Client: The site is a largely hydrophobic stretch of β-sheet with a few charged side chains nearby, so a binder has to cover nonpolar surface while satisfying polar groups. It belongs to an enoyl-CoA hydratase/isomerase family protein from Comamonadaceae.

Target sequence: MTGIDTLAPSAPVLSVHEGVAAITLNRPAHRNRLEAGDLHRLLEQFERIDADTSIRVLKLTACTQGQPRPVFCAGYDIGSFSEPRSDPRLFERVANALAALRPVTVCALNGSVYGGATDLALACDLIVGLSGTEFRMPAAALGLHYYPAGLQRYVARLGL

Starting 82-residue minibinder: FDEYVDEVIEILNEVLDENKEEIKKGELSQNELLLKLSEKIKKTMGKDIKFEIELDPSDDKSKKGKAKLKIFFEKENEEEKQ

Structure prediction before any mutation:
Amino acid sequence: MTGIDTLAPSAPVLSVHEGVAAITLNRPAHRNRLEAGDLHRLLEQFERIDADTSIRVLKLTACTQGQPRPVFCAGYDIGSFSEPRSDPRLFERVANALAALRPVTVCALNGSVYGGATDLALACDLIVGLSGTEFRMPAAALGLHYYPAGLQRYVARLGL
Amino acid sequence: FDEYVDEVIEILNEVLDENKEEIKKGELSQNELLLKLSEKIKKTMGKDIKFEIELDPSDDKSKKGKAKLKIFFEKENEEEKQ
Repeated sequence: MTGIDTLAPSAPVLSVHEGVAAITLNRPAHRNRLEAGDLHRLLEQFERIDADTSIRVLKLTACTQGQPRPVFCAGYDIGSFSEPRSDPRLFERVANALAALRPVTVCALNGSVYGGATDLALACDLIVGLSGTEFRMPAAALGLHYYPAGLQRYVARLGL
Repeated sequence: FDEYVDEVIEILNEVLDENKEEIKKGELSQNELLLKLSEKIKKTMGKDIKFEIELDPSDDKSKKGKAKLKIFFEKENEEEKQ
């Protein structure tokens, strides 16, 4: 058993190499579900990335180590009325901040994404994934849709 | 999978380098950037790629638009289940 090739579970991890920032969601044992502190960490990381003009690309991805089925992000905690520090708009602020970042943002969708967390992937300029990547809503929303990978192209004029 | 993402980012950096003068002058829109990127990815990485491009009708280079590029690679399965 060696732990030297794994990251300890944590808030999202920011690394920068040659003008590319990488944020890695890093709670794989919890299917990368985001806690409120993780959402605040993302806002802090976005602010730092946006301020560093040497960064031209941001990759957002997830640690899927040890998961039988890869999960990019299983959702987030939005708090309850009983918690005075809950902020139901916190995730919306994170998604909006990601969408407004100066660098080109790439979601490396290396696993399924569930519920409102799909908005995080959709906030990026680019989404890179495997065909058949699964989007799901929370269990309490079983009447809602699974988001199939949309296949829509602009033919001829776009040169695809 | 990770190697596909790495290659996309390499190509993205190449596109950014090739157009750095226009980008510096604020003369390259997000629509134009994503179109150049999709063309180069198609040329470089071959045909196992599905693209979905949504362009921003405003095409405004003074602010970040809502254009998106979705890139889907086929799984590396050599066997298909019946």

Consultant: All structures and outcomes here come from a prediction model and may not reflect real binding. Each candidate carries replacements in the binder and is compared with the template, the best design so far.

Client: Would glutamate in place of Ile9, with leucine in place of Lys70, make the binder better?

Consultant: Probably not; it looks unchanged. On the first helix, Glu9 still touches target Val20 and turns packing against target Lys59 into a salt bridge. Leu70 meets target Ile127 just as lysine does. The template stays.

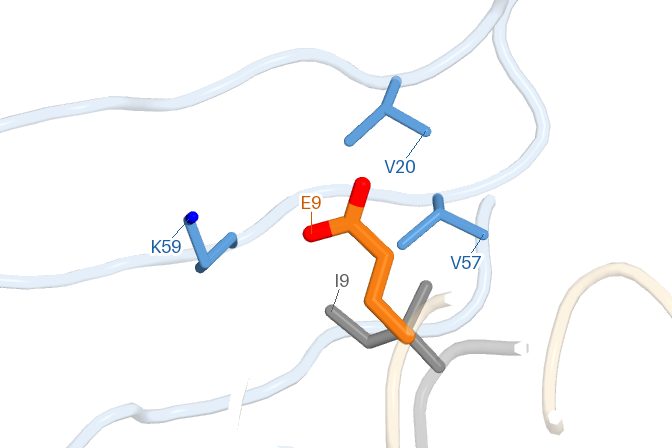
Glutamate in place of Ile9 near Val20, Val57 and Lys59, with the old side chain gray, the new orange and target residues blue. Only one of the repeated predictions is pictured each time, with dashes for its possible hydrogen bonds; the text counts only contacts that most of the models share.

Client: Does alanine in place of Val5, with lysine in place of Glu74, leave affinity intact?

Consultant: Yes, predicted affinity is intact. Ala5 only grazes target Ala108 and Val128, and Lys74 loses the hydrogen bond to target Ser131. New contacts from the binder's Asp6, Val8 and Ile9 may compensate.

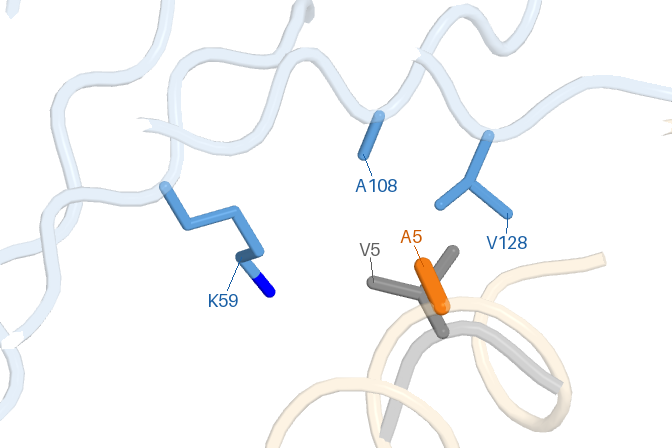
Alanine in place of Val5, with target Lys59, Ala108 and Val128.

Client: If aspartate in place of Ile9 and tyrosine in place of Lys42 were the only differences, would binding remain the same?

Consultant: No, it is predicted to decrease. The binder docks differently, and Asp9 pairs with target Lys59 but misses Val20, perhaps because it is shorter than glutamate. Position 42 makes no lasting contact either way, though an indirect effect is possible.

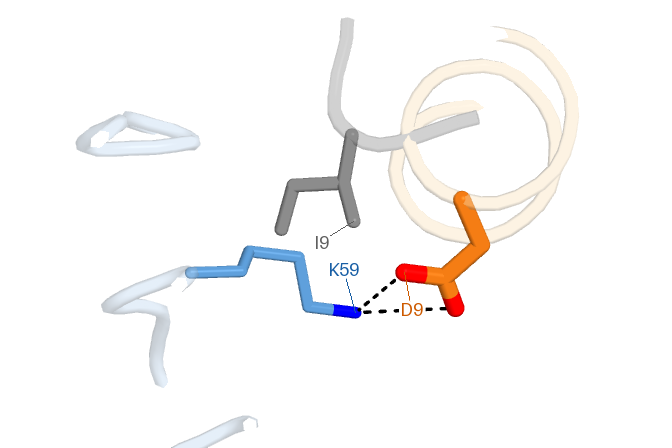
Aspartate in place of Ile9, beside target Lys59.

Client: Do leucine in place of Phe1 and arginine in place of Gln30 undermine what the template does well?

Consultant: No, the model says they build on it, and this becomes the template. On the second helix, glutamine's hydrogen bond to target Asp125 becomes a salt bridge, and Arg30 also reaches target Val104 and the Arg102 backbone. The binder shifts, its Lys64 releases Asp125, and Leu1 covers less than phenylalanine. Arginine seems the likelier contributor, but is not isolated.

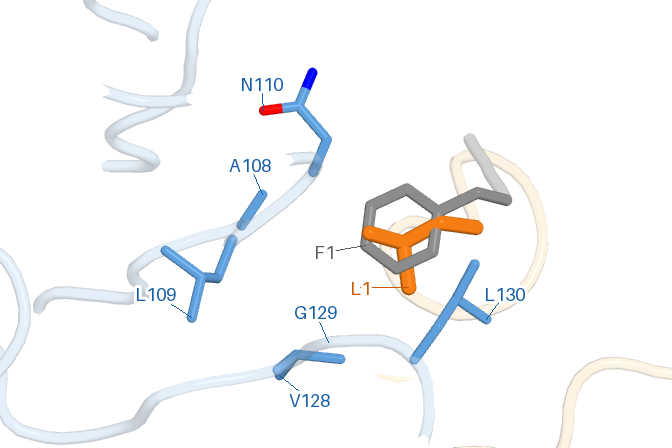
Leucine in place of Phe1, by target Ala108 to Asn110 and Val128 to Leu130.

Client: Is methionine in place of Leu1, with valine in place of Leu12, worth synthesizing for tighter binding?

Consultant: Probably not; predicted binding looks unchanged. Met1 adds target Ala108 and Leu109, while the shorter Val12 keeps target Val104 but loses Val57. These may cancel out.

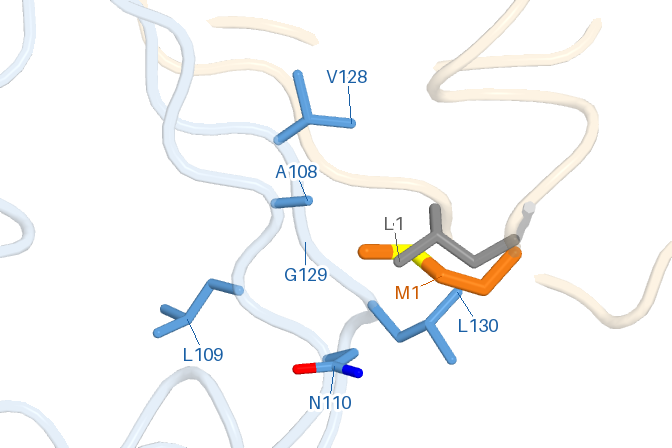
Methionine in place of Leu1, by target Ala108 to Asn110 and Val128 to Leu130.

Client: Do alanine in place of Ile53 and methionine in place of Ile71 strengthen binding?

Consultant: No, modelled binding gets weaker, and the contacts don't explain it. Met71 keeps its packing on target Leu126 and its backbone bonds to Ile127 and Gly129. Position 53 has no stable target contact, so alanine might instead loosen the binder's own fold.

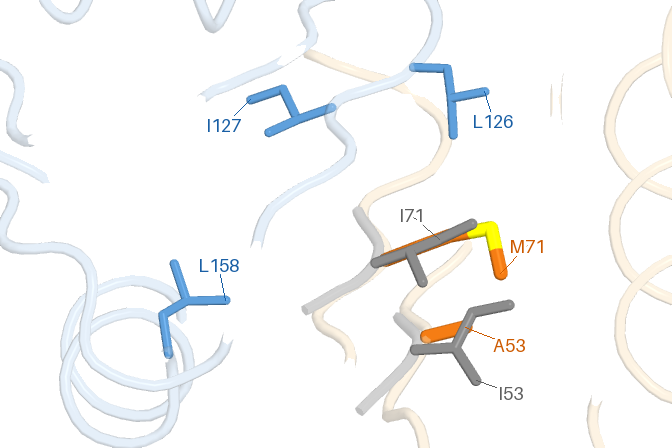
Methionine in place of Ile71 and alanine in place of Ile53, with target Leu126, Ile127 and Leu158.

Client: Would alanine in place of Phe51, with aspartate in place of Gly65, make the binder better?

Consultant: Probably not; it looks worse, and the binder shifts. Gly65, in a loop, brushes target Ala99, Leu122 and Ala123; aspartate brushes only Leu122. A charge may suit that nonpolar spot poorly, or losing Phe51, which has no steady hold on the target, may unsettle the fold.

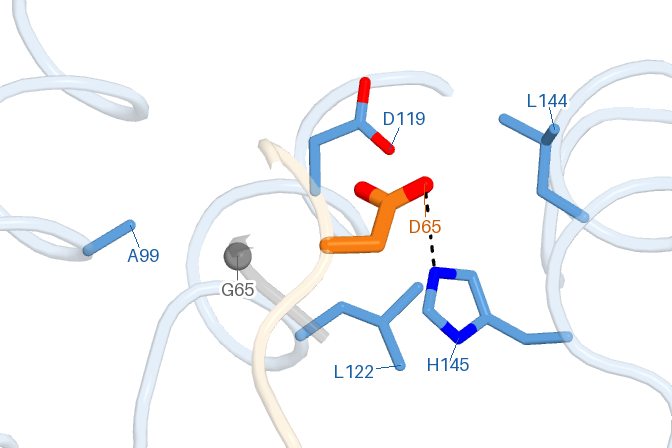
Aspartate in place of Gly65, among target Ala99, Asp119, Leu122, Leu144 and His145.

Client: Does glutamate in place of Lys68, with serine in place of Ile71, leave affinity intact?

Consultant: No, predicted affinity drops. Both sit on the binder strand that pairs with the target's sheet, and both lose contact: backbone bonds to target Asp125, Ile127 and Gly129 go, as does packing on Leu126. Serine offers little nonpolar surface, and glutamate may repel Asp125.

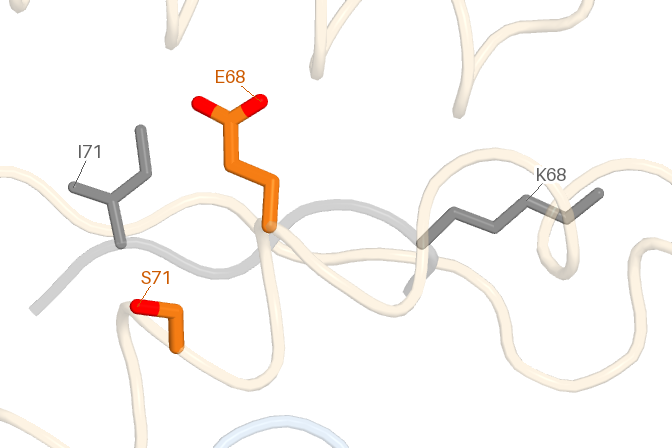
Serine in place of Ile71 and glutamate in place of Lys68, with no target residue close enough to draw.

Client: With only aspartate in place of Asn13 and glutamate in place of Phe73, would binding remain the same?

Consultant: No, it is expected to decrease sharply. Asp13 turns a hydrogen bond to target Arg56 into a salt bridge. Glu73 keeps its backbone pairing but leaves target Val128 for Leu130 as the binder shifts. Exchanging an aromatic ring for a charge on this greasy surface is the likelier cost.

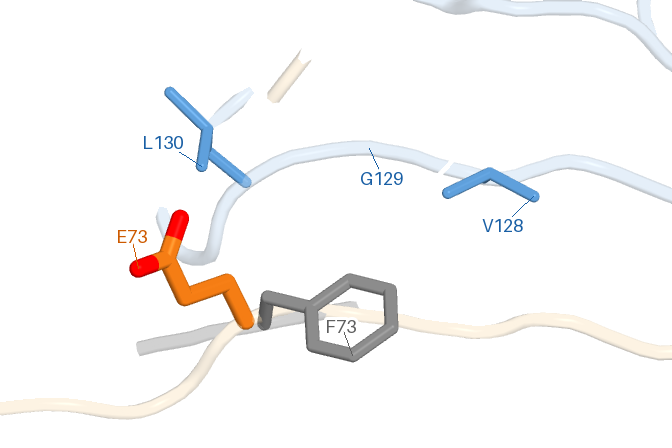
Glutamate in place of Phe73, by target Val128, Gly129 and Leu130.

Client: Do glycine in place of Leu1 and tryptophan in place of Phe72 undermine the template?

Consultant: No, they are predicted to build on it, so both carry forward into a new template. The larger ring of Trp72 keeps target Gly129 and trades Leu130 for Leu109 and Ile127. Gly1 lets go of the target, and the binder shifts, settling its Tyr4 onto target Val128, Gly129 and Leu130. Either replacement, or both, could be responsible.

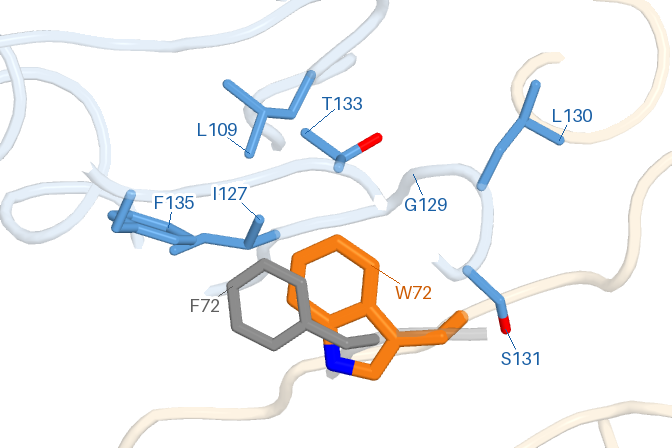
Tryptophan in place of Phe72, with nearby target residues including Leu109, Ile127 and Gly129.

Client: Is arginine in place of Lys63, with phenylalanine in place of Lys70, worth synthesizing?

Consultant: Probably not; computed binding looks unchanged. Phe70 adds target Leu122 to its Ile127 contact, while position 63 remains uninvolved. Lysine's hydrocarbon stem may already supply enough packing at 70.

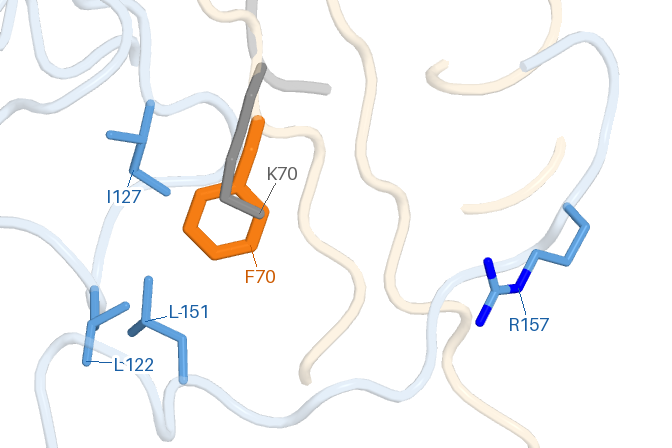
Phenylalanine in place of Lys70, with target Leu122, Ile127, Leu151 and Arg157.

Client: Do leucine in place of Gly1 and proline in place of Asp56 strengthen binding?

Consultant: No, predicted binding gets much weaker. Leu1 covers target Asn110 and Val128 to Leu130, but the binder shifts and its Tyr4 loses all three contacts. Pro56 has no lasting target contact, though it could strain its loop.

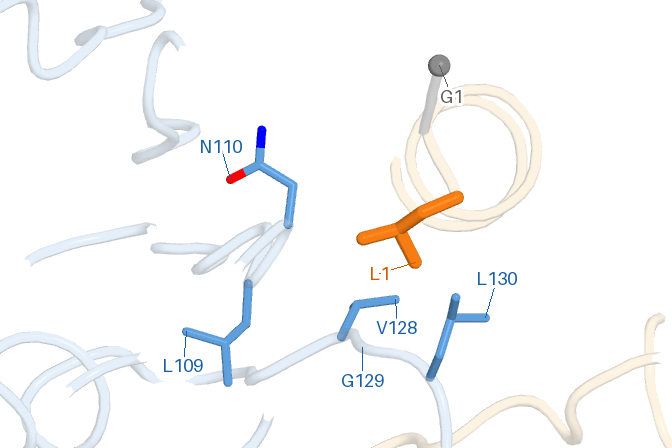
Leucine in place of Gly1, by target Leu109, Asn110 and Val128 to Leu130.

Client: Would leucine in place of Gly1, with aspartate in place of Lys50, make the binder better?

Consultant: Probably not; it looks far worse. Leu1 takes the same patch, and Tyr4 loses target Val128 and Gly129; position 50 stays out of contact. The repetition suggests that Leu1 and Tyr4 compete. Still, an earlier template accommodates leucine, and the accompanying replacements could matter.

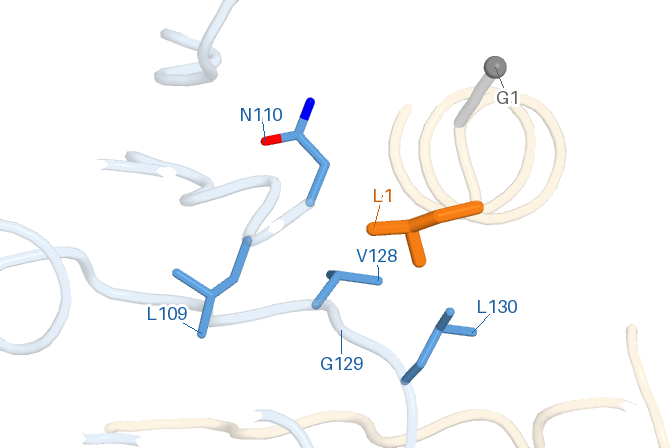
Leucine in place of Gly1, near target Leu109, Asn110 and Val128 to Leu130.

Client: Does arginine in place of Tyr4, with glycine in place of Leu69, leave affinity intact?

Consultant: No, modelled affinity drops steeply. Arg4 abandons target Val128 to Leu130. Gly69 keeps its backbone bonds but has no side chain to cover target Leu126. Both losses of nonpolar packing plausibly contribute.

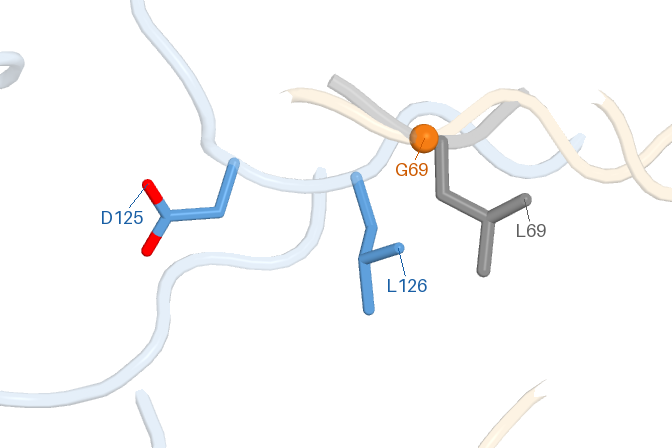
Glycine in place of Leu69, beside target Asp125 and Leu126.

Client: With only aspartate in place of Asn13 and leucine in place of Glu54, would binding remain the same?

Consultant: Yes, it is predicted to. Asp13 again forms a salt bridge with target Arg56, and position 54 makes no steady contact. That points to Glu73 as the main cause of the earlier drop.

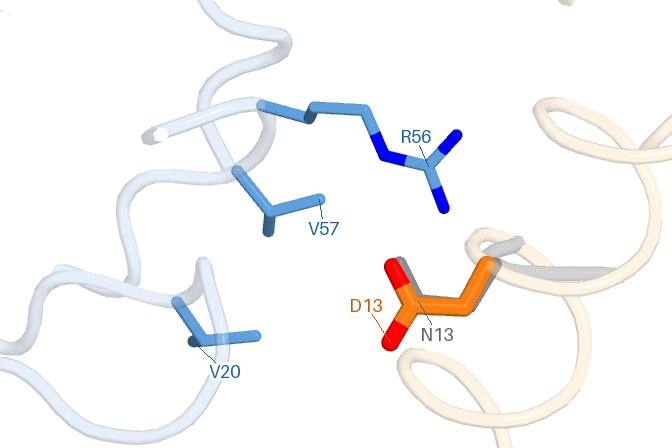
Aspartate in place of Asn13, with target Val20, Arg56 and Val57.

Client: Do valine in place of Leu16 and threonine in place of Arg30 undermine the template?

Consultant: Yes, in the prediction they do. Val16 still rests against target Arg56, although the binder's Asn13 loses its bond there. Thr30, short and uncharged, forfeits the salt bridge to target Asp125, probably the larger loss.

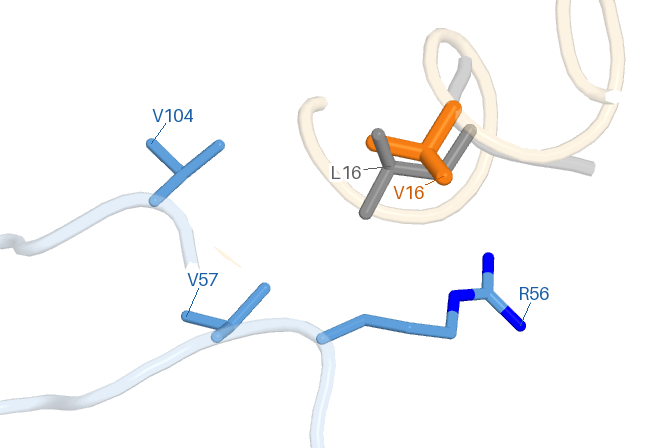
Valine in place of Leu16, with target Arg56, Val57 and Val104.

Client: Is glycine in place of Asp6, with threonine in place of Val8, worth synthesizing?

Consultant: Probably not; expected binding looks unchanged. The salt bridge from position 6 to target Lys59 disappears, and Thr8 only skims target Val128, so these contacts seem dispensable.

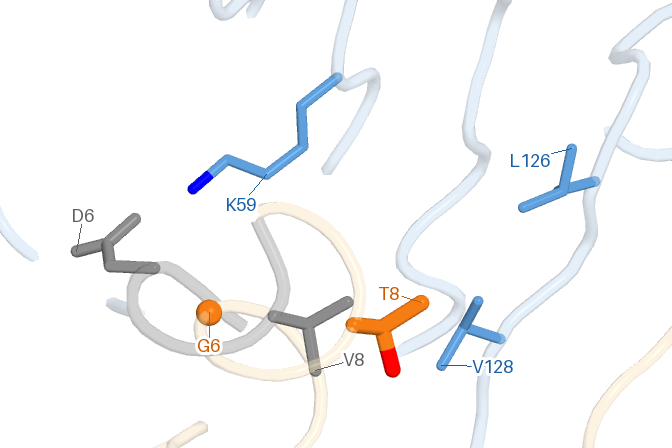
Threonine in place of Val8 and glycine in place of Asp6, with target Lys59, Leu126 and Val128.

Client: Do glutamine in place of Glu54 and arginine in place of Lys64 strengthen binding?

Consultant: No, predicted binding stays about the same. Arg64 keeps a bond to the backbone of target Leu101 but loses those to Ala99 and Asp125, seemingly at little cost. Position 54 remains out of contact.

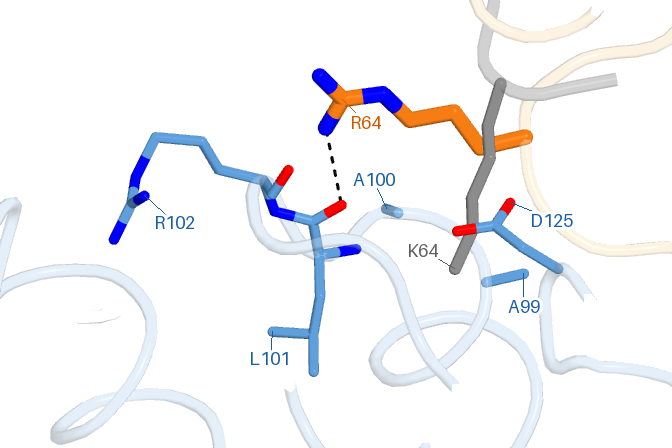
Arginine in place of Lys64, with target Ala99 to Arg102 and Asp125.

Client: Which design is best overall?

Consultant: The template with Gly1, Arg30 and Trp72. It is predicted to be far better than the start, with a confidently modelled interface.

Final sequence: GDEYVDEVIEILNEVLDENKEEIKKGELSRNELLLKLSEKIKKTMGKDIKFEIELDPSDDKSKKGKAKLKIWFEKENEEEKQ

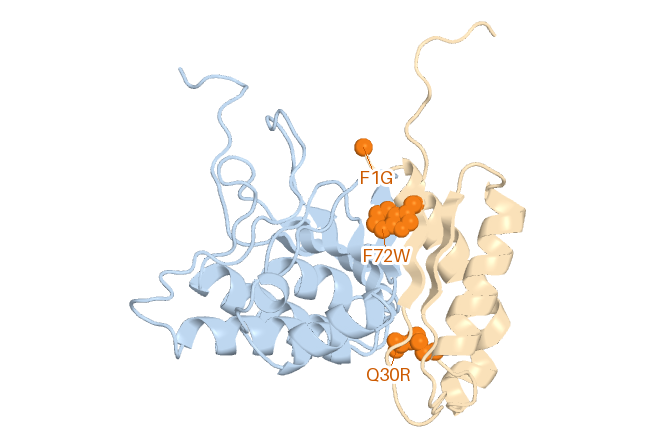
The final complex, target pale blue and binder pale orange, with side chains that differ from the start as orange spheres.

Client: What does this target want from a binder?

Consultant: The predictions favor a strand that pairs its backbone with target Asp125 to Ser131 and covers the neighboring nonpolar surface with binder Leu69, Ile71, Trp72 and Phe73. They also favor Tyr4 over target Val128 to Leu130, with a minimal residue at position 1, and a long, positive side chain at 30 for target Asp125. Binder positions 6, 8, 13 and 70 look more forgiving.

They disfavor charges at 4 and 73, small residues at 69 and 71, and trimming Phe51 or Ile53, which may support the fold. Since replacements come in pairs, each assignment remains an inference.